Substitutions in an antibody Fv directed against a bacterial ABM domain-containing protein

The target is a bacterial ABM domain-containing protein with the sequence: MDIPAGAIVREWSALVETARVDEYLTFMRDTTYDRYVAIDGNLGTHIHSRDLGDGRTEVRVLSHWRDEAAIRAFAGYDIQRPISYPDDDEFLLEHPQPVRHWTLR

The starting Fv, numbered sequentially along each chain, is: VH: QVQLQQPGAELVKPGASVKLSCKASGYTFTRYSDHWVKQRPGRGLEWIGRIMPRSGKAKYNEKFKSKATLTVDKPSSTAYMQLSSLTSEDSAVYYCARYVRRSDNLYIYWGQGTTVTVSS VL: QAVVTQESALTTSPGETVTLTCRSSTGVDSFFYEINWVQEKPDHLFTGLIGGRFSPKPGVPARFSGSLIGNKAALTITGAQTEDEAIYFCALWYYYALVFGGGTKLTVL

Modelled complex:
Amino acid sequence: MDIPAGAIVREWSALVETARVDEYLTFMRDTTYDRYVAIDGNLGTHIHSRDLGDGRTEVRVLSHWRDEAAIRAFAGYDIQRPISYPDDDEFLLEHPQPVRHWTLR
Amino acid sequence: QVQLQQPGAELVKPGASVKLSCKASGYTFTRYSDHWVKQRPGRGLEWIGRIMPRSGKAKYNEKFKSKATLTVDKPSSTAYMQLSSLTSEDSAVYYCARYVRRSDNLYIYWGQGTTVTVSS
Amino acid sequence: QAVVTQESALTTSPGETVTLTCRSSTGVDSFFYEINWVQEKPDHLFTGLIGGRFSPKPGVPARFSGSLIGNKAALTITGAQTEDEAIYFCALWYYYALVFGGGTKLTVL
Repeated sequence: MDIPAGAIVREWSALVETARVDEYLTFMRDTTYDRYVAIDGNLGTHIHSRDLGDGRTEVRVLSHWRDEAAIRAFAGYDIQRPISYPDDDEFLLEHPQPVRHWTLR
Repeated sequence: QVQLQQPGAELVKPGASVKLSCKASGYTFTRYSDHWVKQRPGRGLEWIGRIMPRSGKAKYNEKFKSKATLTVDKPSSTAYMQLSSLTSEDSAVYYCARYVRRSDNLYIYWGQGTTVTVSS
Repeated sequence: QAVVTQESALTTSPGETVTLTCRSSTGVDSFFYEINWVQEKPDHLFTGLIGGRFSPKPGVPARFSGSLIGNKAALTITGAQTEDEAIYFCALWYYYALVFGGGTKLTVL
């Protein structure tokens, strides 16, 4: 899918134990990915990981959105709050930072 | 089978503290947070906070940050909530609750509740 | 801050179908998959009924079902029974917190 200039990129990130990253990614694919793509105005969503080398792995979700209204349909009126799940308590080493948004140029 | 065991009642004096327990069984204790909920007649259910047993980290409803302290004891599979500086407003039933995954879905399980009565 | 709204009371009769609803102020449809329905019977007996993705908890009677109706989560009791007289809460997981509706008192006459 071609993503037009002016689309909004939403960056969510979190830290997990490296030993558990594959279990967490399975949870994300089975539970959270469909919630992103179900929203009219989600233009694409990709999940990334980076081994930090100290027993921690960073997981990052980059999602592309037509406009802020589409993001509010996904994340609610406070779009900077990270989407959270009860399962996060099992996997996340700390609460995620506020979500950053970018404009695709 | 998932069970959350709480004592039935606590009678305490104003100004004192009380420590409520929630002993878990039937699942891996370090998996999933322990939640605490307050119920008063006519006031519905109020979420107090949660504690993640693996890390011992807690998150609180701002209303309760100065009232409640959540801890866990992993060897005994027991979560605790201490309520400080008790007043009559703290008289309530207090529940522990937690999500546990069964058949690939998360369900919430409840303790029987502890009735705290603050009286002179 | 999320606000969860439920009917305060409903009355039904044995054998009837009744639907209770739950709406969230968060403005996100996807959060309805994290709605849990909880039954409170006399003497503060709380039992989870419907879990994530509107899935009935194992052992819950088949007459209880969860669904999404428009922008609301729904609990439907098909063929209500007198023992279903209770208070029903919806519980929403939102941003590492648990948010409760005010509860619906169901009377079965």

All structures, and every gain, loss or lack of change in binding, are computed rather than measured.

With VH Y99N and VL S30R+E34V, predicted binding is greatly reduced. In the parent, VH Tyr99 rests against target Pro86, VL Glu34 forms a salt bridge with target Arg35, and VL Ser30 grazes that arginine. The variant cannot be placed reliably, but removing an acid and adding a base near target Arg35 may create repulsion. The starting design remains the parent.

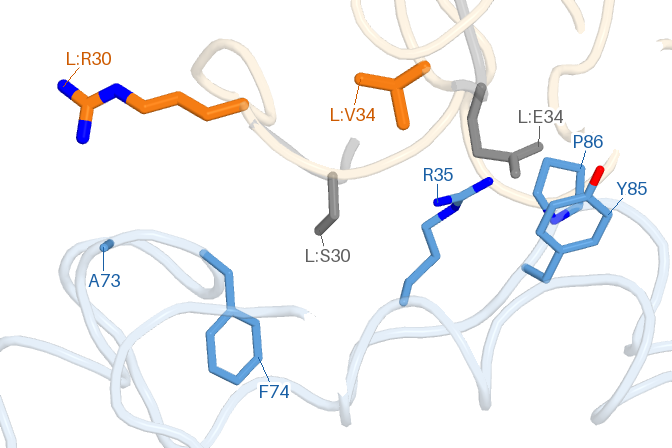
VL S30R+E34V near target Arg35, Phe74 and Tyr85, with old side chains gray, new ones orange and target residues blue. These views use one predicted model apiece and draw its polar contacts as dashes; only those that persist from model to model count as bonds in the text.

VH M52K+S103Y greatly improves predicted binding. VH Met52 merely lies against target Asp89, whereas lysine adds a salt bridge to it and hydrogen bonds to the backbone of target Asp89 and Leu92. Neither residue at VH 103 holds a steady contact. A flexible cation suits an acid flanked by backbone carbonyls, so the lysine is the likelier cause, although it is not tested alone. This variant becomes the parent.

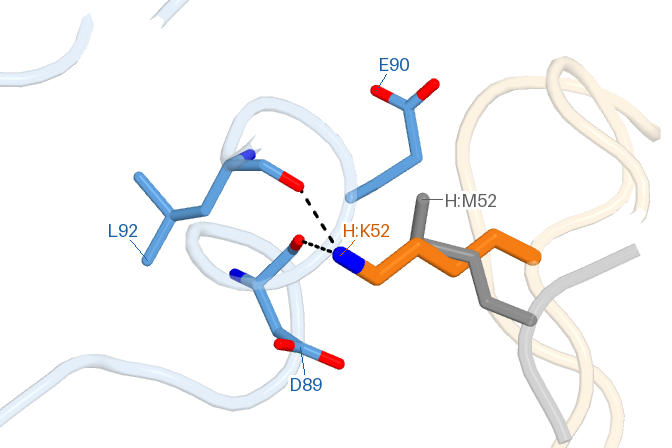
VH M52K with target Asp89, Glu90 and Leu92.

Combining VH Y99F with VL S30D+Y96L sharply reduces predicted binding. VL Tyr96 hydrogen bonds to target Ser84 and also covers target Asp89, Leu92, His95 and Pro96; leucine retains only target His95. VL Asp30 loses the serine's contact with target Phe74, while VH Phe99 still meets target Pro86. The loss of a broad aromatic surface at VL 96 is a plausible cause.

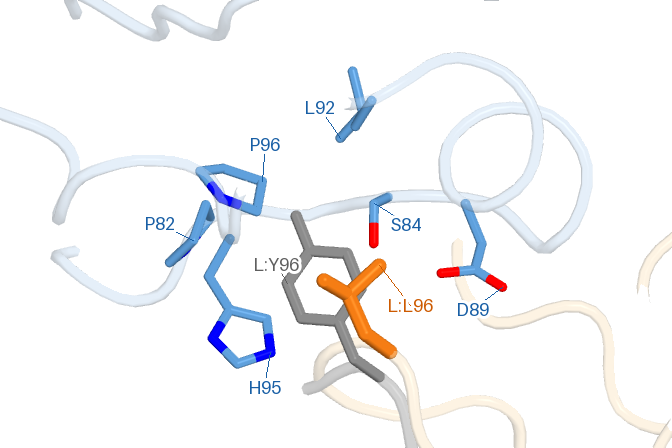
VL Y96L with target Ser84, Asp89, His95 and Pro96.

Predicted binding also falls steeply with VH R101Y and VL T26S+G27L, which yield no dependable model of the complex. Tyrosine cannot reproduce the salt bridge from VH Arg101 to target Asp87. The VL substitutions might also disturb the backbone hydrogen bond between VL Thr26 and target Tyr77, since leucine is bulkier and less flexible than the neighboring glycine it replaces.

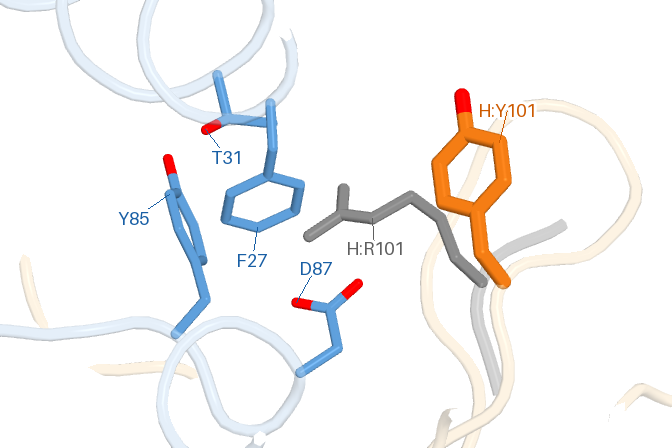
VH R101Y, laid onto the parent's pose, with target Thr31 and Asp87.

VH Y99S with VL R53N brings a large reduction in predicted binding, and the variant's position on the target is again uncertain. VL Arg53 lies against target Arg35, so asparagine should relieve a repulsion, though perhaps at the cost of contact. Serine at VH 99, like asparagine earlier, removes the ring that meets target Pro86.

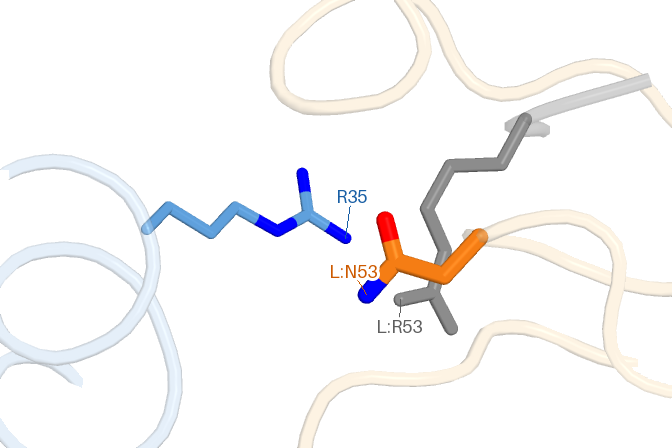
VL R53N with target Arg35.

For VH K57L with VL E34D+Y95N, predicted binding is improved. VL Glu34 has no steady contact in this parent, but the shorter aspartate forms a salt bridge with target Arg35, against which VL Tyr33 now also settles. VH Leu57 gives up the lysine's hydrogen bond to the backbone of target Leu93, and VL Asn95 only brushes target Arg81 and Pro82, where tyrosine lay closely. The recovered charge pair may outweigh these losses. All three substitutions are carried forward.

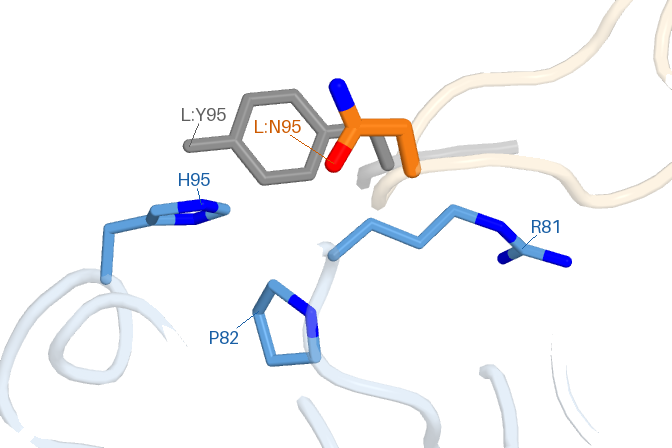
VL Y95N with target Arg81, Pro82 and His95.

VL W93Y+Y96V reduces predicted binding substantially. VL Tyr93 still lies against target Tyr85 and Pro86 but lacks the tryptophan's hydrogen bond to the backbone of target Ser84. VL Val96 scarcely reaches target Ser84 and Asp89, and leaves target Pro82, His95 and Pro96 altogether. Like leucine, it seems too small to span this surface.

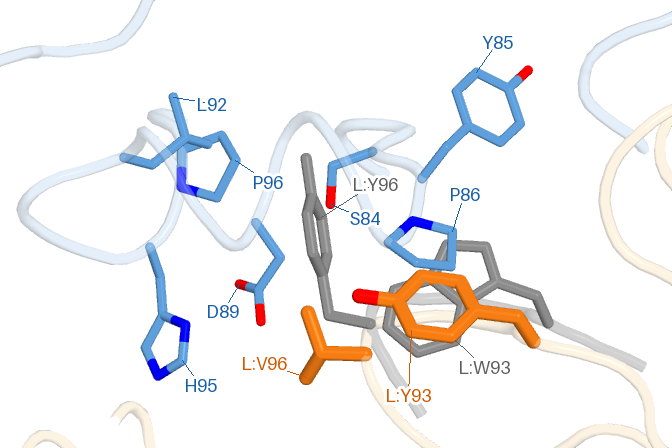
VL W93Y+Y96V with target Ser84, Tyr85, Pro86 and His95.

A large drop in predicted binding follows VH K52V with VL S30E+W93F. VH Val52 stays against target Asp89 and Glu90 but cannot make the lysine's salt bridge or hydrogen bonds. VL Phe93 keeps ring contacts but has no donor for the backbone of target Ser84. VL Glu30 trades the serine's hydrogen bond to target Arg35 for a salt bridge with target Arg81, which apparently does not compensate.

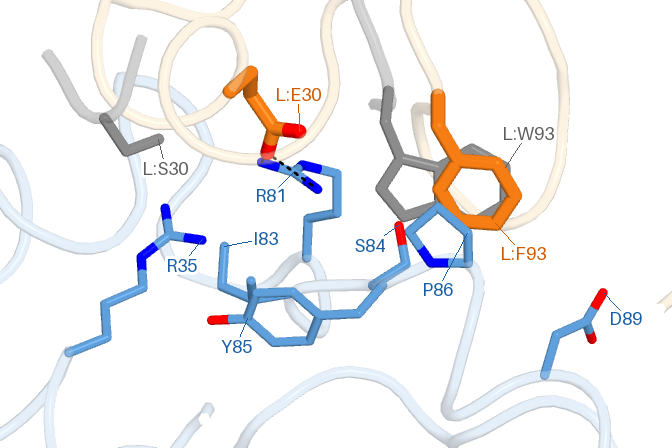
VL S30E+W93F with target Arg35, Arg81, Ser84 and Tyr85.

With VH T30R and VL T26M, predicted binding is much reduced. VH Thr30 is at the fringe of target Glu90, and arginine finds no steady partner. VL Met26 loses the backbone hydrogen bond to target Tyr77, and the salt bridge from VL Asp34 to target Arg35 disappears. Because the former bond involves only main-chain atoms, its loss suggests a change in how the loop sits.

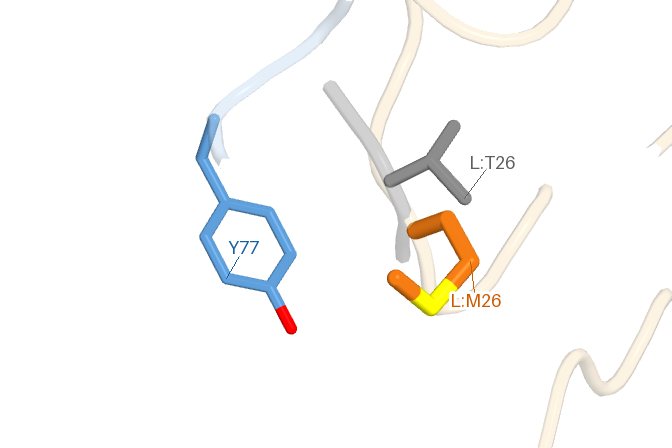
VL T26M with target Tyr77.

VH Y32R+R54Y with VL Y94R shifts the Fv on the target and strongly reduces predicted binding. VH Arg32 turns the tyrosine's contact with target Asp87 into a salt bridge, but VH Tyr54 forfeits the salt bridge to target Glu17. VL Arg94 places a positive charge beside target Arg81, where tyrosine previously lay. That repulsion may help displace the Fv.

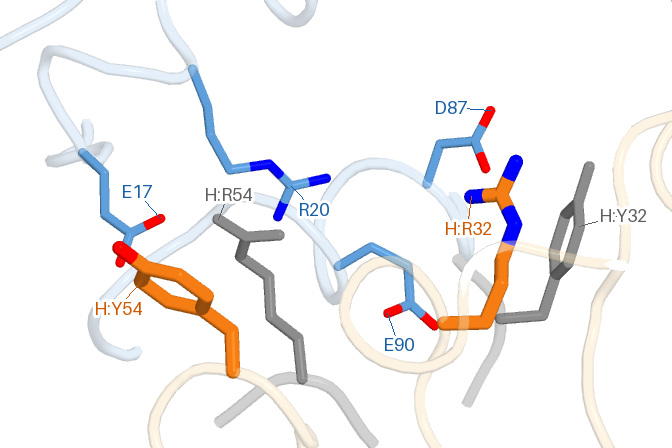
VH Y32R+R54Y with target Glu17, Arg20 and Asp87.

VH L106F with VL G27F+Y94F also lowers predicted binding greatly. VH Phe106 keeps target Pro86 and Asp87 but loses the leucine's contact with target Tyr85. VL Phe27 remains peripheral, near target Gly76, and VL Phe94 still meets target Arg81. Elsewhere, VH Arg54 parts from target Glu17. These modest changes do not readily explain so large a loss.

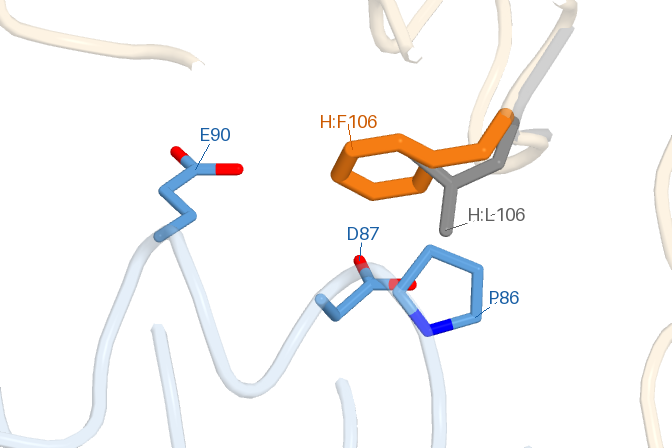
VH L106F with target Pro86 and Asp87, the parent being laid onto the new pose.

Predicted binding improves with VH V100I and VL F31A+Y96F. VL Phe31 has no steady contact, whereas alanine fits against target Tyr85, and the adjacent VL Ser30 gains a backbone hydrogen bond to target Arg35. Removing bulk may let this loop approach more closely. VL Phe96 loses the hydrogen bond to target Ser84 but covers the same surface as tyrosine, suggesting that the ring matters more than the hydroxyl. Neither residue at VH 100 steadily engages the target. This variant is the new parent.

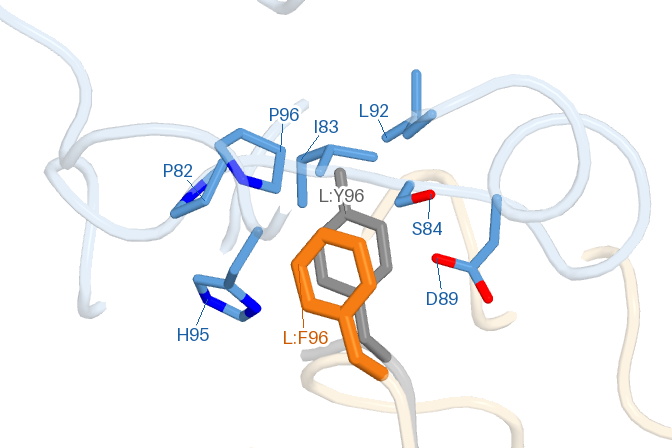
VL Y96F with target Pro82, Ser84, Asp89, His95 and Pro96.

VH R54N+L57F with VL S30D causes a steep decline in predicted binding. VH Asn54 loses the salt bridge to target Glu17, VH Phe57 loses the leucine's contact with target Leu93, and VH Arg31 lets go of target Asp87 and Glu90. VL Asp30 gains a salt bridge with target Arg35 and keeps the serine's hydrogen bonds to target Phe74 and Tyr85, so the damage appears to lie mainly in VH.

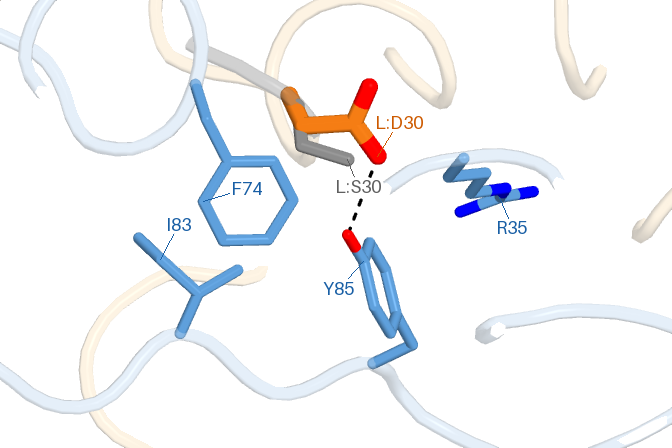
VL S30D with target Arg35, Phe74 and Tyr85.

With VH Y99F+D104S and VL D29P, predicted binding is reduced. VL Asp29 lies against target Ala75 and forms a salt bridge with target Arg81; proline only skims them, and VL Ser30 loses its hydrogen bonds to target Arg35 and Tyr85. VH Phe99 retains target Pro86, and VH Ser104 sheds only marginal contacts with target Asp30 and Thr31. The altered VL loop is the most apparent cause.

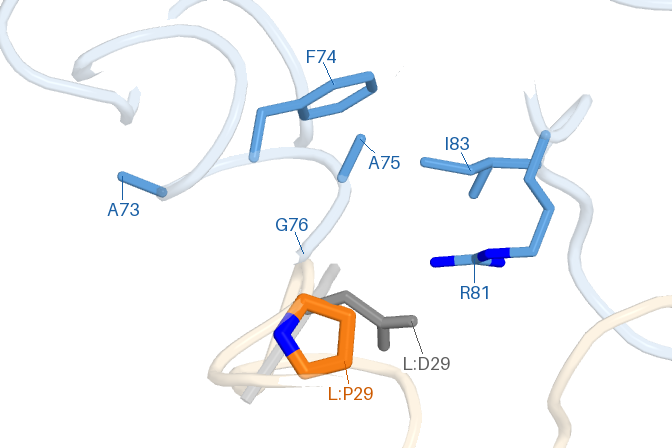
VL D29P with target Phe74, Ala75 and Arg81.

VL D29Y+Y94H likewise reduces predicted binding. VL Tyr29 lacks the salt bridge to target Arg81 and only grazes target Ala73. VL His94 stays against target Arg81 but loses the tyrosine's hydrogen bond to it. VL Ser30 again loses hydrogen bonds, suggesting that VL Asp29 helps position its neighbor.

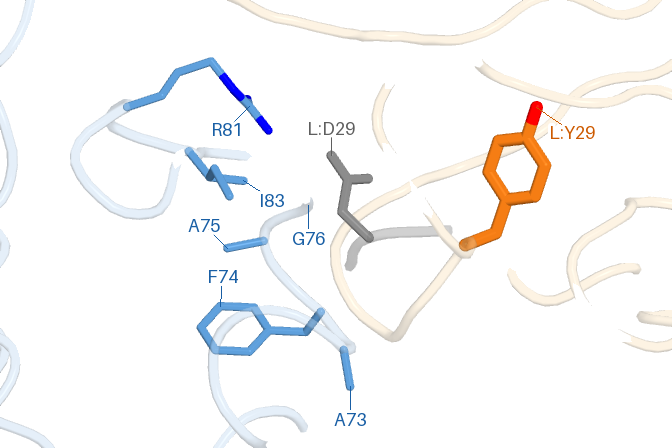
VL D29Y with target Ala73, Ala75 and Arg81.

Predicted binding is far weaker with VH L106R and VL A31I+Y94D. Despite its complementary charge, VH Arg106 loses the leucine's contact with target Asp87, keeping only target Pro86, and VH Arg31 also leaves that acid. VL Ile31 loses target Tyr85, consistent with a preference for a small residue there. VL Asp94 replaces the tyrosine's contacts with a salt bridge to target Arg81, but this does not rescue the variant.

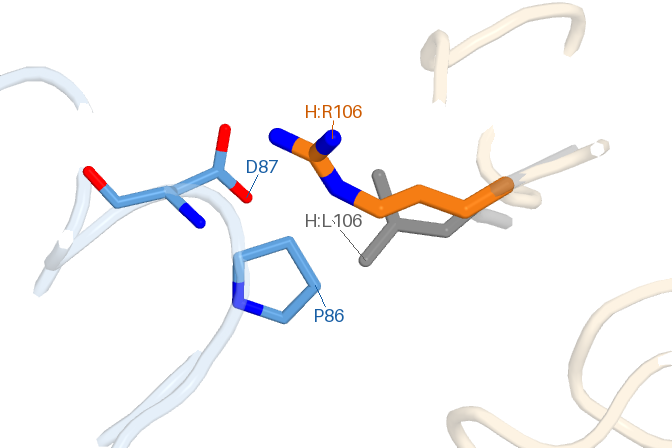
VH L106R with target Pro86 and Asp87.

VH T30R+Y32P with VL F96Y reduces predicted binding. VL Tyr96 restores the hydrogen bond to target Ser84, and VH Arg30 reaches target Glu23 and Phe91, though it sits close to the positive target Arg20. However, VH Pro32 loses the tyrosine's contact with target Asp87, and VH Arg31 loses target Asp87 and Glu90. Proline may distort the loop enough to outweigh the gains.

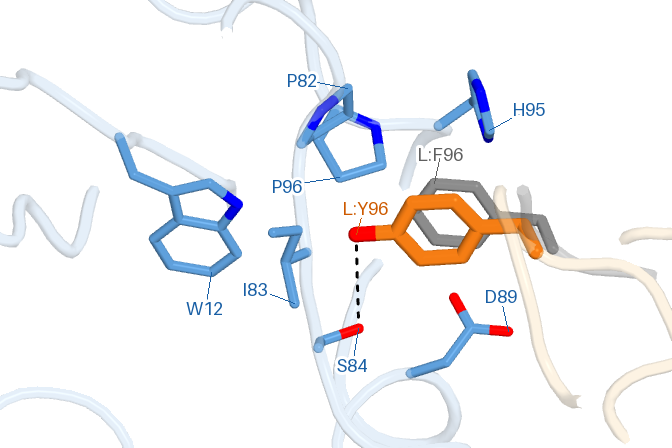
VL F96Y with target Ser84, Asp89, His95 and Pro96.

The best design carries VH M52K+K57L+V100I+S103Y and VL F31A+E34D+Y95N+Y96F. Its interface is modelled with confidence, and its predicted binding is greatly improved over the start. Its sequence is: VH: QVQLQQPGAELVKPGASVKLSCKASGYTFTRYSDHWVKQRPGRGLEWIGRIKPRSGLAKYNEKFKSKATLTVDKPSSTAYMQLSSLTSEDSAVYYCARYIRRYDNLYIYWGQGTTVTVSS VL: QAVVTQESALTTSPGETVTLTCRSSTGVDSAFYDINWVQEKPDHLFTGLIGGRFSPKPGVPARFSGSLIGNKAALTITGAQTEDEAIYFCALWYNFALVFGGGTKLTVL

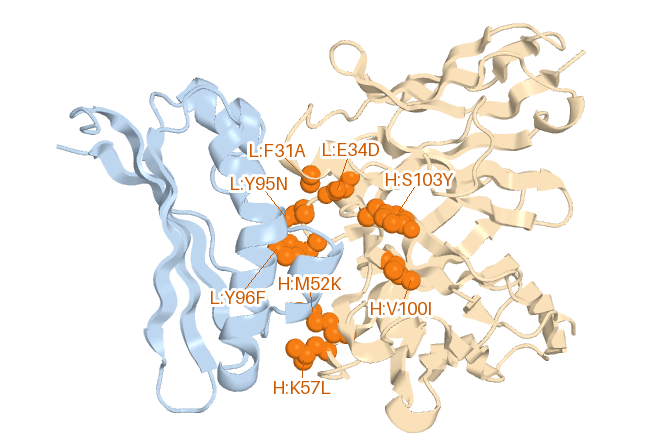
The final complex, with the target pale blue, the Fv pale orange and side chains that differ from the start as orange spheres.

Substitutions are always made in combination, so preferences at single positions remain inferences. The predictions favor cations facing the target's acidic stretch: VH Lys52 and Arg50 at target Asp89, VH Arg101 at target Asp87, and VH Arg31 at target Glu90. VH Arg54 adds a bridge to target Glu17. The target's Arg35 and Arg81 call for the opposite charge, supplied by VL Asp34 and Asp29, with VL Tyr94 also bonding to the latter arginine.

The target surface around Ser84, Tyr85 and Pro86 favors rings and nonpolar contact. VL Trp93 offers both a broad ring and a hydrogen bond donor, VL 96 suits phenylalanine or tyrosine, and VH Tyr99 and Leu106 cover target Pro86. Small residues at VL 30 and 31 appear to allow a close approach to target Phe74 and Tyr85.

The predictions disfavor aliphatic residues at VL 96, small polar residues at VH 99, added positive charge beside the target's arginines, and proline at VL 29 or VH 32. Several variants gain a salt bridge yet have reduced predicted binding, so a new charge pair seems worthwhile only when the central contacts survive.